# Substitutions in a minibinder against a Verrucomicrobiaceae DUF2958 protein

Target, a DUF2958 domain-containing protein or one domain of it: MPLIPEHLRRELVLNYRITDVAPHAEVATPDHRPEVRLFTPNANAVWLLTELNPDTNVAFGLGDLGVGSPELGYIDLDELEALAAVEGFEIEVDLEFDTMRRLSEWAERARVAGRIEDW

Starting binder, 75 residues: DKKRKEIEKLMKKMEKEFYEDFEELSEKLGKIFKFFFHDDDFDFDDFKKDMKEIEKILDKMQIAYLLIVKLLQQL

Here is the predicted structure of the unmutated complex.
């Protein structure tokens, strides 16, 4: 089973296309809203994703591995899905996640708190 | 001509994913109209969720429109 449902994946890909096109139009890269929250129910990791490159399966977003250093960066979904297949390690999609906040707002709050907090 | 062809390729890639959002917008607007005309029990939580999704779709449409206009001005 894919980690990210198809309808959410499409939104991530659209955001990626917008970001990819923006420099060619001489428009500032948009500050996207996270569409997907992934979390580890048995650990302290959280990922808020805004974009997905469908050719490479590499996402972009805010990652928090539970070590006090939430960071913006690229997340290889092939690697994440492989990790989720390991017995005893679980990564789940938060199907109730819905935010109007921009990724930059999430990142700044997480920087101050030292972790991704719900708000 | 190369620039024109590159721009057309970028627009086509964006069009595919954008079209799915347009269909979703139409479906959600239709659902809202049904509530107004059918006198069904109103689900305020479902309505709020739909309105939030509509706002997100419209925000992306506005950005896509700006990108298209700016790209065309380069031609």
């Amino acid at each position: 089973m894919p980690l990210i449902p198809e309808h959410l994946r499409r939104e991530l890909v659209l955001n990626y296309r917008i970001t990819d096109v923006a420099p060619h139009a001489e428009v500032a890269t948009p500050d996207h809203r996270p569409e997907v929250r992934l979390f580890t129910p048995n650990a302290n990791a959280v990922w808020l994703l805004t974009e997905l490159n469908p050719d490479t399966n590499v996402a972009f977003g805010l990652g928090d591995l539970g070590v006090g250093s939430p960071e913006l960066g690229y997340i290889d979904l092939d690697e994440l899905e492989a990790l989720a297949a390991v017995e005893g390690f679980e990564i789940e999609v938060d199907l109730e996640f819905d935010t109007m906040r921009r990724l930059s707002e999430w990142a700044e709050r997480a920087r101050v708190a030292g972790r991704i907090e719900d708000w | 001509d190369k620039k024109r062809k590159e721009i057309e390729k970028l627009m086509k890639k964006m069009e595919k994913e954008f079209y799915e959002d347009f269909e979703e917008l139409s479906e959600k607007l239709g659902k809202i109209f049904k509530f107004f005309f059918h006198d069904d029990d109103f689900d305020f939580d479902d309505f709020k969720k739909d309105m939030k999704e509509i706002e997100k779709i419209l925000d992306k449409m506005q950005i896509a429109y700006l990108l298209i206009v700016k790209l065309l001005q380069q031609l």

The target site combined a helical stretch, including E11, L14, N15, R17, I18, V21, A22, H24 and A25, with loops carrying V27, P30, R33, D98, T99, M100 and R102. The binder met it with two helices. Helix 1 lay along the helical stretch, while helix 2 ran from M100 past P30 to A25.

All structures were modeled, and every statement about binding is a prediction from those models, not a measurement. Each trial was compared with the parent sequence, meaning the best design up to that point.

## Trial 1: E55L and Q74Y

With E55L and Q74Y, both in helix 2, predicted binding was weaker. Binder E55 had rested against target M100, and binder Q74 had hydrogen-bonded to the backbone of target H24. The variant could not be placed reliably on the target, so its contacts were unknown and neither substitution could be singled out.

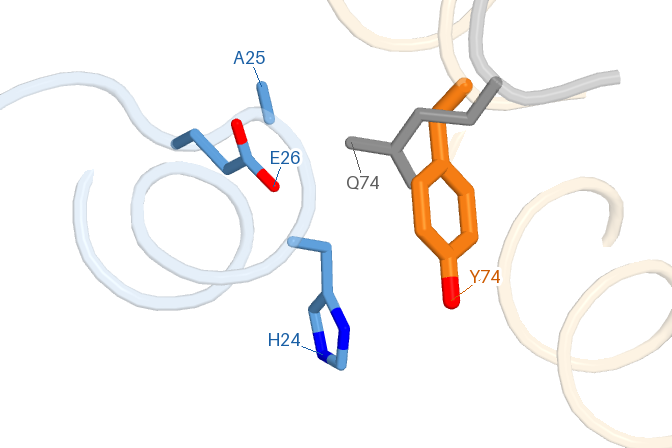
Q74Y near target H24, A25 and E26, with the old side chain in gray, the new one in orange and target residues in blue. Dashes in these pictures mark polar contacts in a single prediction; the discussion ignores those that don't recur across predictions.

## Trial 2: M14D and Q74E

Combining M14D in helix 1 with Q74E was predicted to weaken binding greatly. Binder M14 had lain against target R17 and V21, and aspartate is short and costly to bury. Glutamate at 74 also lacked glutamine's hydrogen-bond donor. Either could have mattered, but the model gave no dependable arrangement to check.

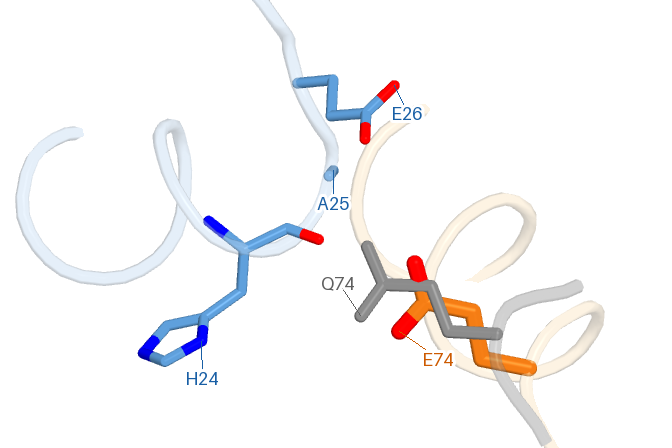
Q74E with target H24, A25 and E26.

## Trial 3: E55H and L66I

The helix 2 pair E55H and L66I ranked lower than the parent sequence. The original side chains had touched target M100 and V27, respectively. Isoleucine branches closer to the backbone than leucine and suits a helix less well, but with the binder's placement uncertain, the cause remained open.

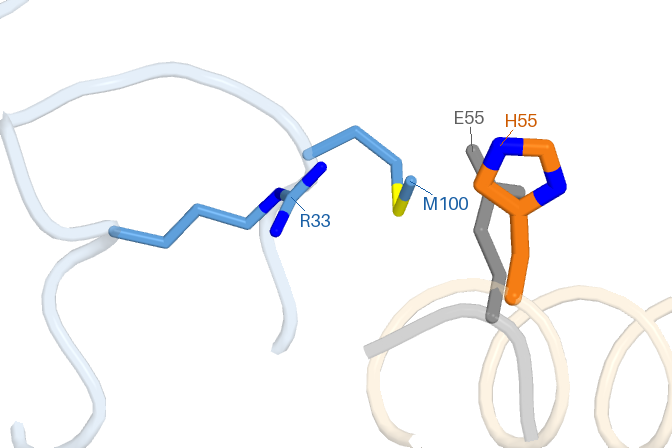
E55H with target R33 and M100.

## Trial 4: L10W and K52R

L10W in helix 1 and K52R in helix 2 were together computed to be favorable. Binder L10 had contacted target V21 and H24. Tryptophan kept V21 and hydrogen-bonded to the backbone of target R17, which leucine's side chain cannot do. Binder R52 retained lysine's contact with target M100 and added a salt bridge to D98.

Elsewhere, binder M14 and F18 reached target L14, and binder E17 paired with target R17. The credit could not be divided, and both substitutions entered the parent sequence.

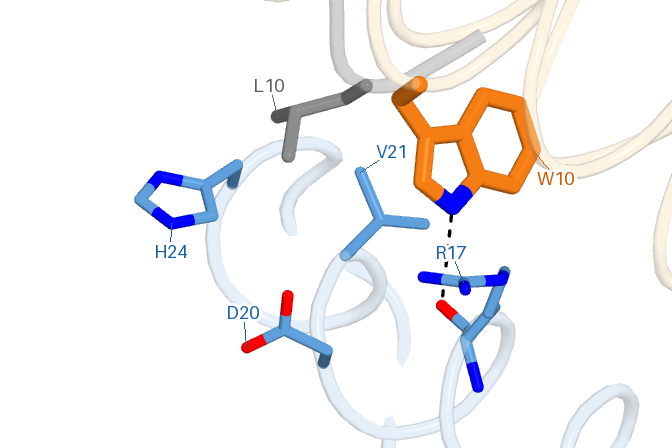
L10W with target R17, D20, V21 and H24.

## Trial 5: K70A

K70A, toward the end of helix 2, was expected to hurt binding. The lysine had lain across target A25 and V27, whereas alanine only grazed them. Lysine's hydrocarbon stem can cover small nonpolar residues, and losing that cover was a plausible cost in this parent sequence.

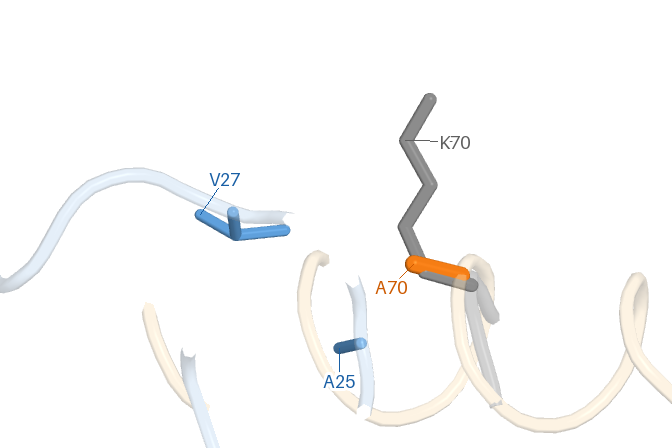
K70A with target A25 and V27.

## Trial 6: E53M and K70S

Predicted binding was weaker with E53M and K70S in helix 2. Methionine removed the negative charge that binder E53 had held near target D98, but formed no lasting contact. Serine at 70 kept target A25 and lost V27. The shorter reach at 70 may have outweighed any relief of repulsion, although the effects were not separated.

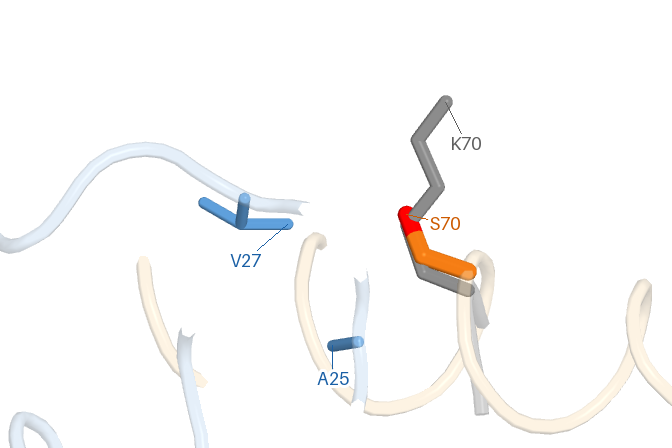
K70S with target A25 and V27.

## Trial 7: F18H

F18H in helix 1 ranked far lower. Binder F18 had leaned on target L14, a nonpolar partner better suited to phenylalanine than to the smaller, more polar histidine. No trustworthy complex emerged, so lost packing on the target could not be distinguished from a disturbance within the binder.

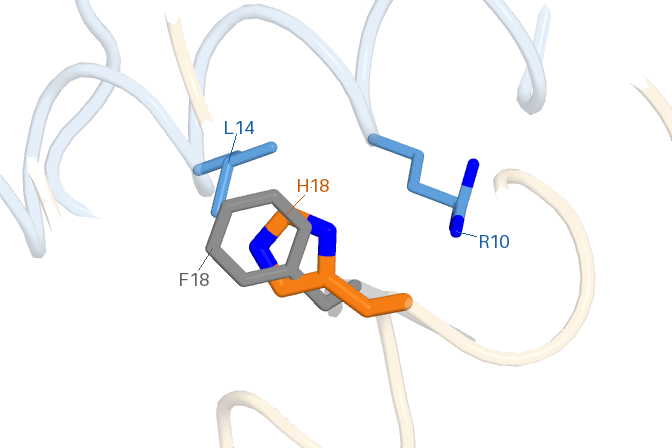
F18H with target R10 and L14.

## Trial 8: D21L

With D21L in helix 1, predicted binding was much stronger. The aspartate had sat close to target E11, like charge against like. Leucine removed that pairing and settled against target L14, so the gain probably combined less repulsion with better nonpolar burial.

Other contacts shifted as well. Binder W10 gained target H24 and lost its backbone hydrogen bond, while binder M14 moved from target L14 toward V21. D21L was carried forward.

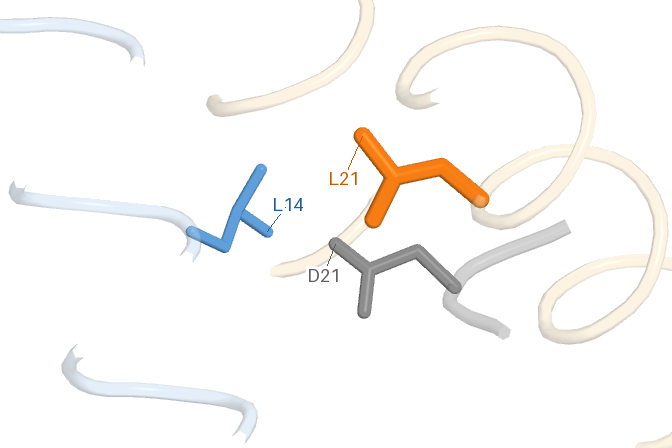
D21L with target L14, the old binder laid onto the new pose.

## Trial 9: K13M and M14F

The helix 1 neighbors K13M and M14F were jointly predicted to strengthen binding. Binder K13 had only brushed target D20 and V21, while methionine lay against target R17 without bringing a positive charge to it. Binder F14 touched the same target residues as M14, namely R17, I18 and V21, perhaps filling the space better with its ring.

In helix 2, I63 gained target I18, L71 gained V21 as L67 lost it, and E55 formed a salt bridge with target R33. The bridge from binder E17 to target R17 disappeared. Both substitutions were kept, their separate contributions unknown.

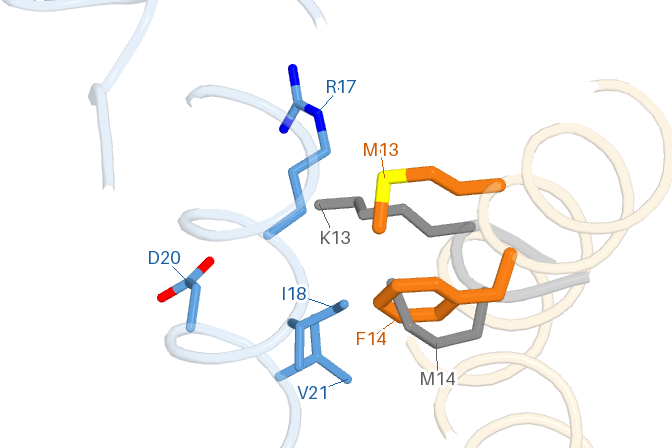
M14F and K13M with target R17, I18, D20 and V21.

## Trial 10: K49R and K56L

Together, K49R and K56L in helix 2 were computed to be unfavorable. Binder K49 had been just within reach of target D98, and arginine found no steady partner. Binder K56 had formed a salt bridge with D98 and a hydrogen bond to the backbone of target T99. Leucine could make neither, though it still rested on R33 and M100. The bridges from binder E55 to target R33 and binder D59 to target R102 also went.

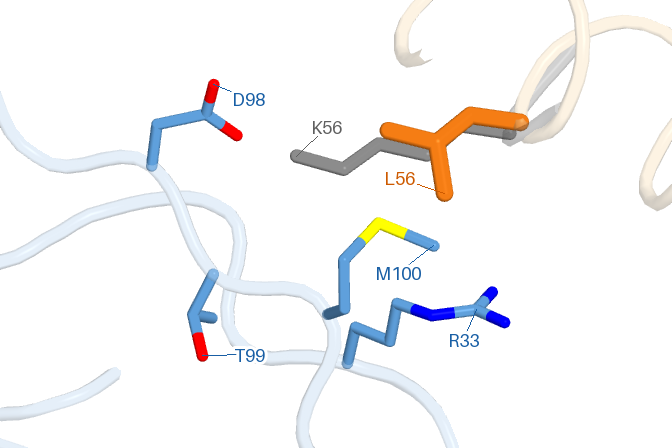
K56L with target R33, D98, T99 and M100.

## Trial 11: K56L

On its own, K56L ranked lower. Leucine again kept the packing against target R33 and M100 without the polar bonds to D98 and T99. The same neighboring bridges were lost, along with binder E55's contact with M100. Lysine apparently did two jobs, packing with its stem and anchoring this loop with its charged tip.

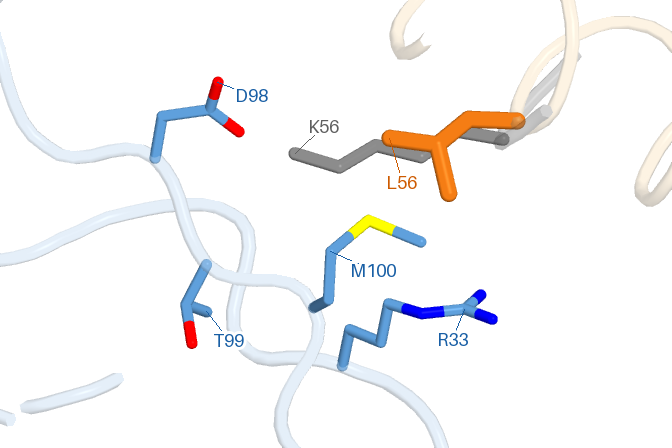
K56L alone, with target R33, D98, T99 and M100.

## Trial 12: S26E and K56L

Pairing S26E in helix 1 with K56L was expected to hurt binding. Neither serine nor glutamate at binder position 26 engaged the target consistently. The lost contacts matched those of K56L alone, which made the missing lysine the likely cause.

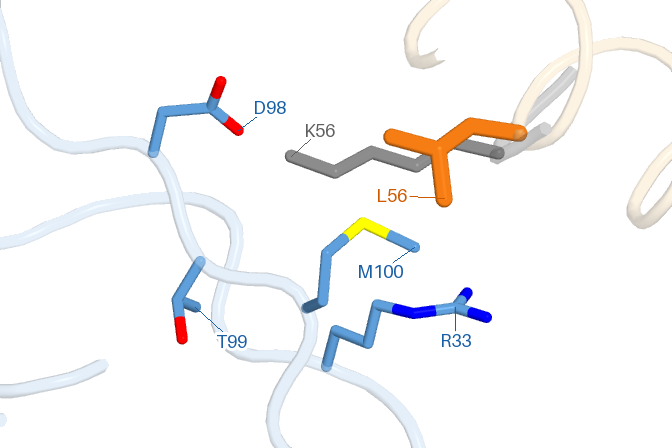
K56L with target R33, D98, T99 and M100, in the variant also carrying S26E.

## Trial 13: S26E and K49R

S26E with K49R left predicted binding about the same. Binder position 26 stayed out of the interface, and R49 skimmed target D98 as lysine had. The bridge from binder E55 to target R33 vanished at no evident cost, suggesting that it mattered little. The parent sequence was retained.

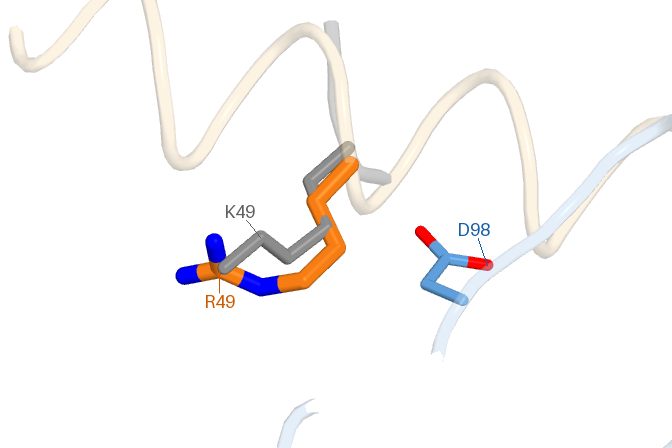
K49R with target D98, in the variant also carrying S26E.

## Trial 14: K56L and K70A

Predicted binding was far weaker with K56L and K70A together. Binder L56 lacked the bonds to target D98 and T99, and A70 scarcely reached target A25 and V27. Binder I63 also lost target P30, and E55 lost its bridge to R33. The drop exceeded that of K56L alone, perhaps because helix 2 was loosened at both ends of its contact surface.

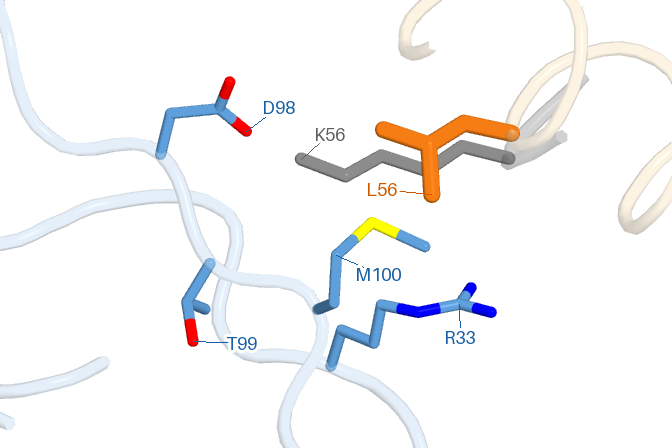
K56L with target R33, D98, T99 and M100, in the variant also carrying K70A.

## Trial 15: K49R

K49R by itself ranked about level with the parent sequence and was not adopted. Arginine preserved the positive charge and, like lysine, made only glancing contact with target D98. This position seemed too peripheral for the exchange to matter.

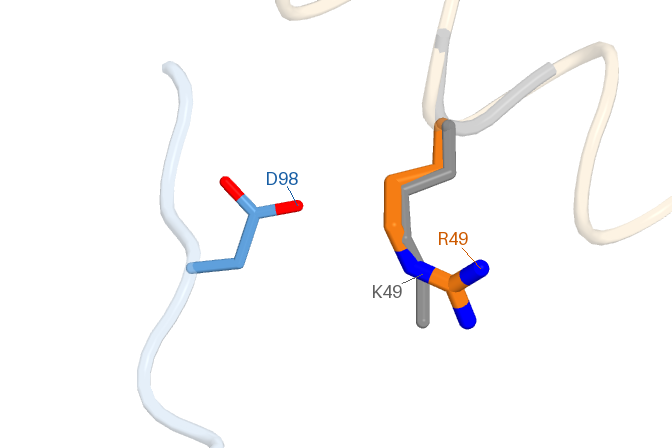
K49R alone, with target D98.

## Trial 16: K49R and D50H

K49R and the adjacent D50H were computed to be roughly neutral. Binder R49 remained at the fringe of target D98, and position 50 had no regular target partner as either aspartate or histidine. Removing a negative charge there offered no apparent benefit.

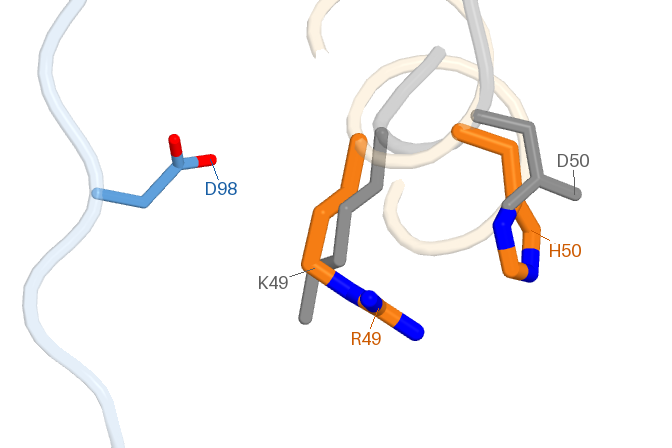
K49R and D50H with target D98.

## Trial 17: I63S and L67N

I63S and L67N, a turn apart in helix 2, were predicted to weaken binding sharply. Binder I63 had covered target I18 and P30, but serine kept only I18. Binder L67 had nestled among target I18, A22 and V27, where asparagine made only faint contact. These polar replacements probably left the nonpolar patch poorly covered.

Binder K60 also lost its hydrogen bond to target N15. New salt bridges, from binder E20 to target R10 and binder K60 to target E11, did not compensate.

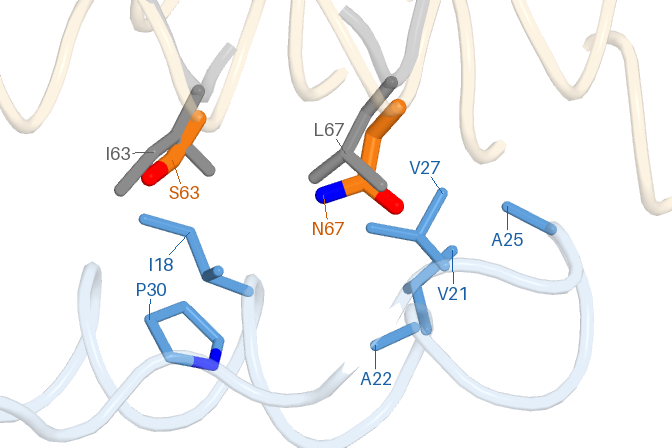
L67N and I63S with target I18, V21, A22, A25, V27 and P30.

## Trial 18: E55Q

With E55Q in helix 2, predicted binding was essentially unchanged. Glutamine, similar in size to glutamate, stayed against target M100 but gave up the salt bridge to R33. That bridge again appeared dispensable, possibly because binder D59 also paired with R33.

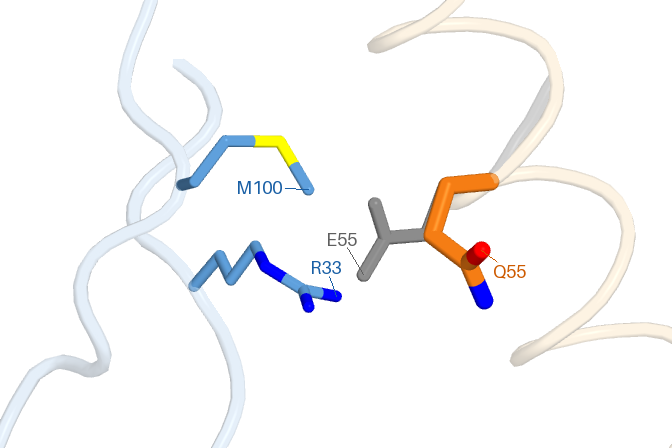
E55Q with target R33 and M100.

## Trial 19: K49R and K70A

The combination of K49R and K70A ranked about the same as the parent sequence. Binder R49 brushed target E96 and D98, while A70 again had little contact with target A25 and V27. Binder E20 gained a bridge to target R10, and binder E55 lost its bridge to R33. These contacts did not clearly explain why K70A was tolerated here, so the value of that lysine appeared to depend on context.

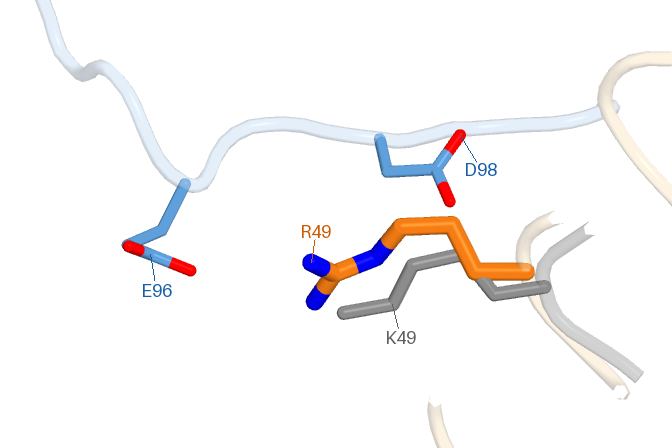
K49R with target E96 and D98, in the variant also carrying K70A.

## The resulting design

The best design came from trial 9 and carried L10W, K13M, M14F, D21L and K52R. Its predicted binding was much stronger than that of the starting binder, and its interface was modeled with confidence.

Final sequence: DKKRKEIEKWMKMFEKEFYELFEELSEKLGKIFKFFFHDDDFDFDDFKKDMREIEKILDKMQIAYLLIVKLLQQL

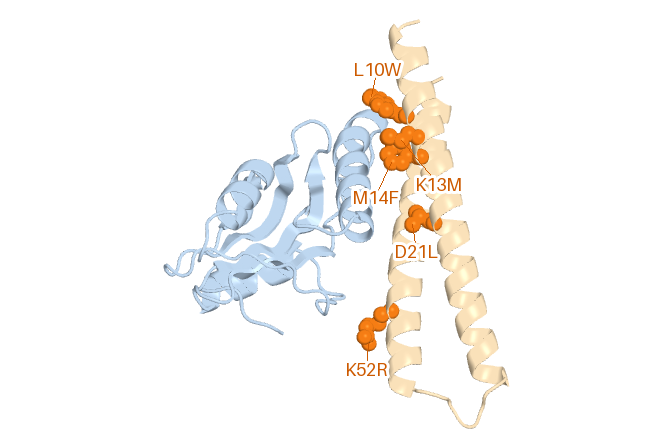
The whole final complex, with the target in pale blue, the binder in pale orange and side chains that differ from the start as orange spheres.

## What this target wants

The predictions favored nonpolar cover along the target's helical stretch. The clearest case was leucine at binder position 21, against target L14, in place of an acid near E11. Binder W10, M13 and F14 extended that cover across target R17, I18, V21 and H24, although each arrived as part of a pair. Phenylalanine was preferred to histidine at binder position 18.

On helix 2, the models favored bulky nonpolar side chains at 63 and 67, facing target I18, A22, V27 and P30. Around target D98 they favored long, positive side chains, most clearly K56, with R52 alongside. Lysine at 70 was the safer choice over a short residue, though not always needed. Binder D59, K60 and Q74 supplied further polar contacts, but none was tested alone.

The predictions argued against trading K56 for a purely nonpolar residue, or making 63 and 67 small and polar together, even when salt bridges appeared elsewhere. They gave little reason to pursue the substitutions tried at peripheral positions 26, 49 and 50, or to insist on the charge at 55.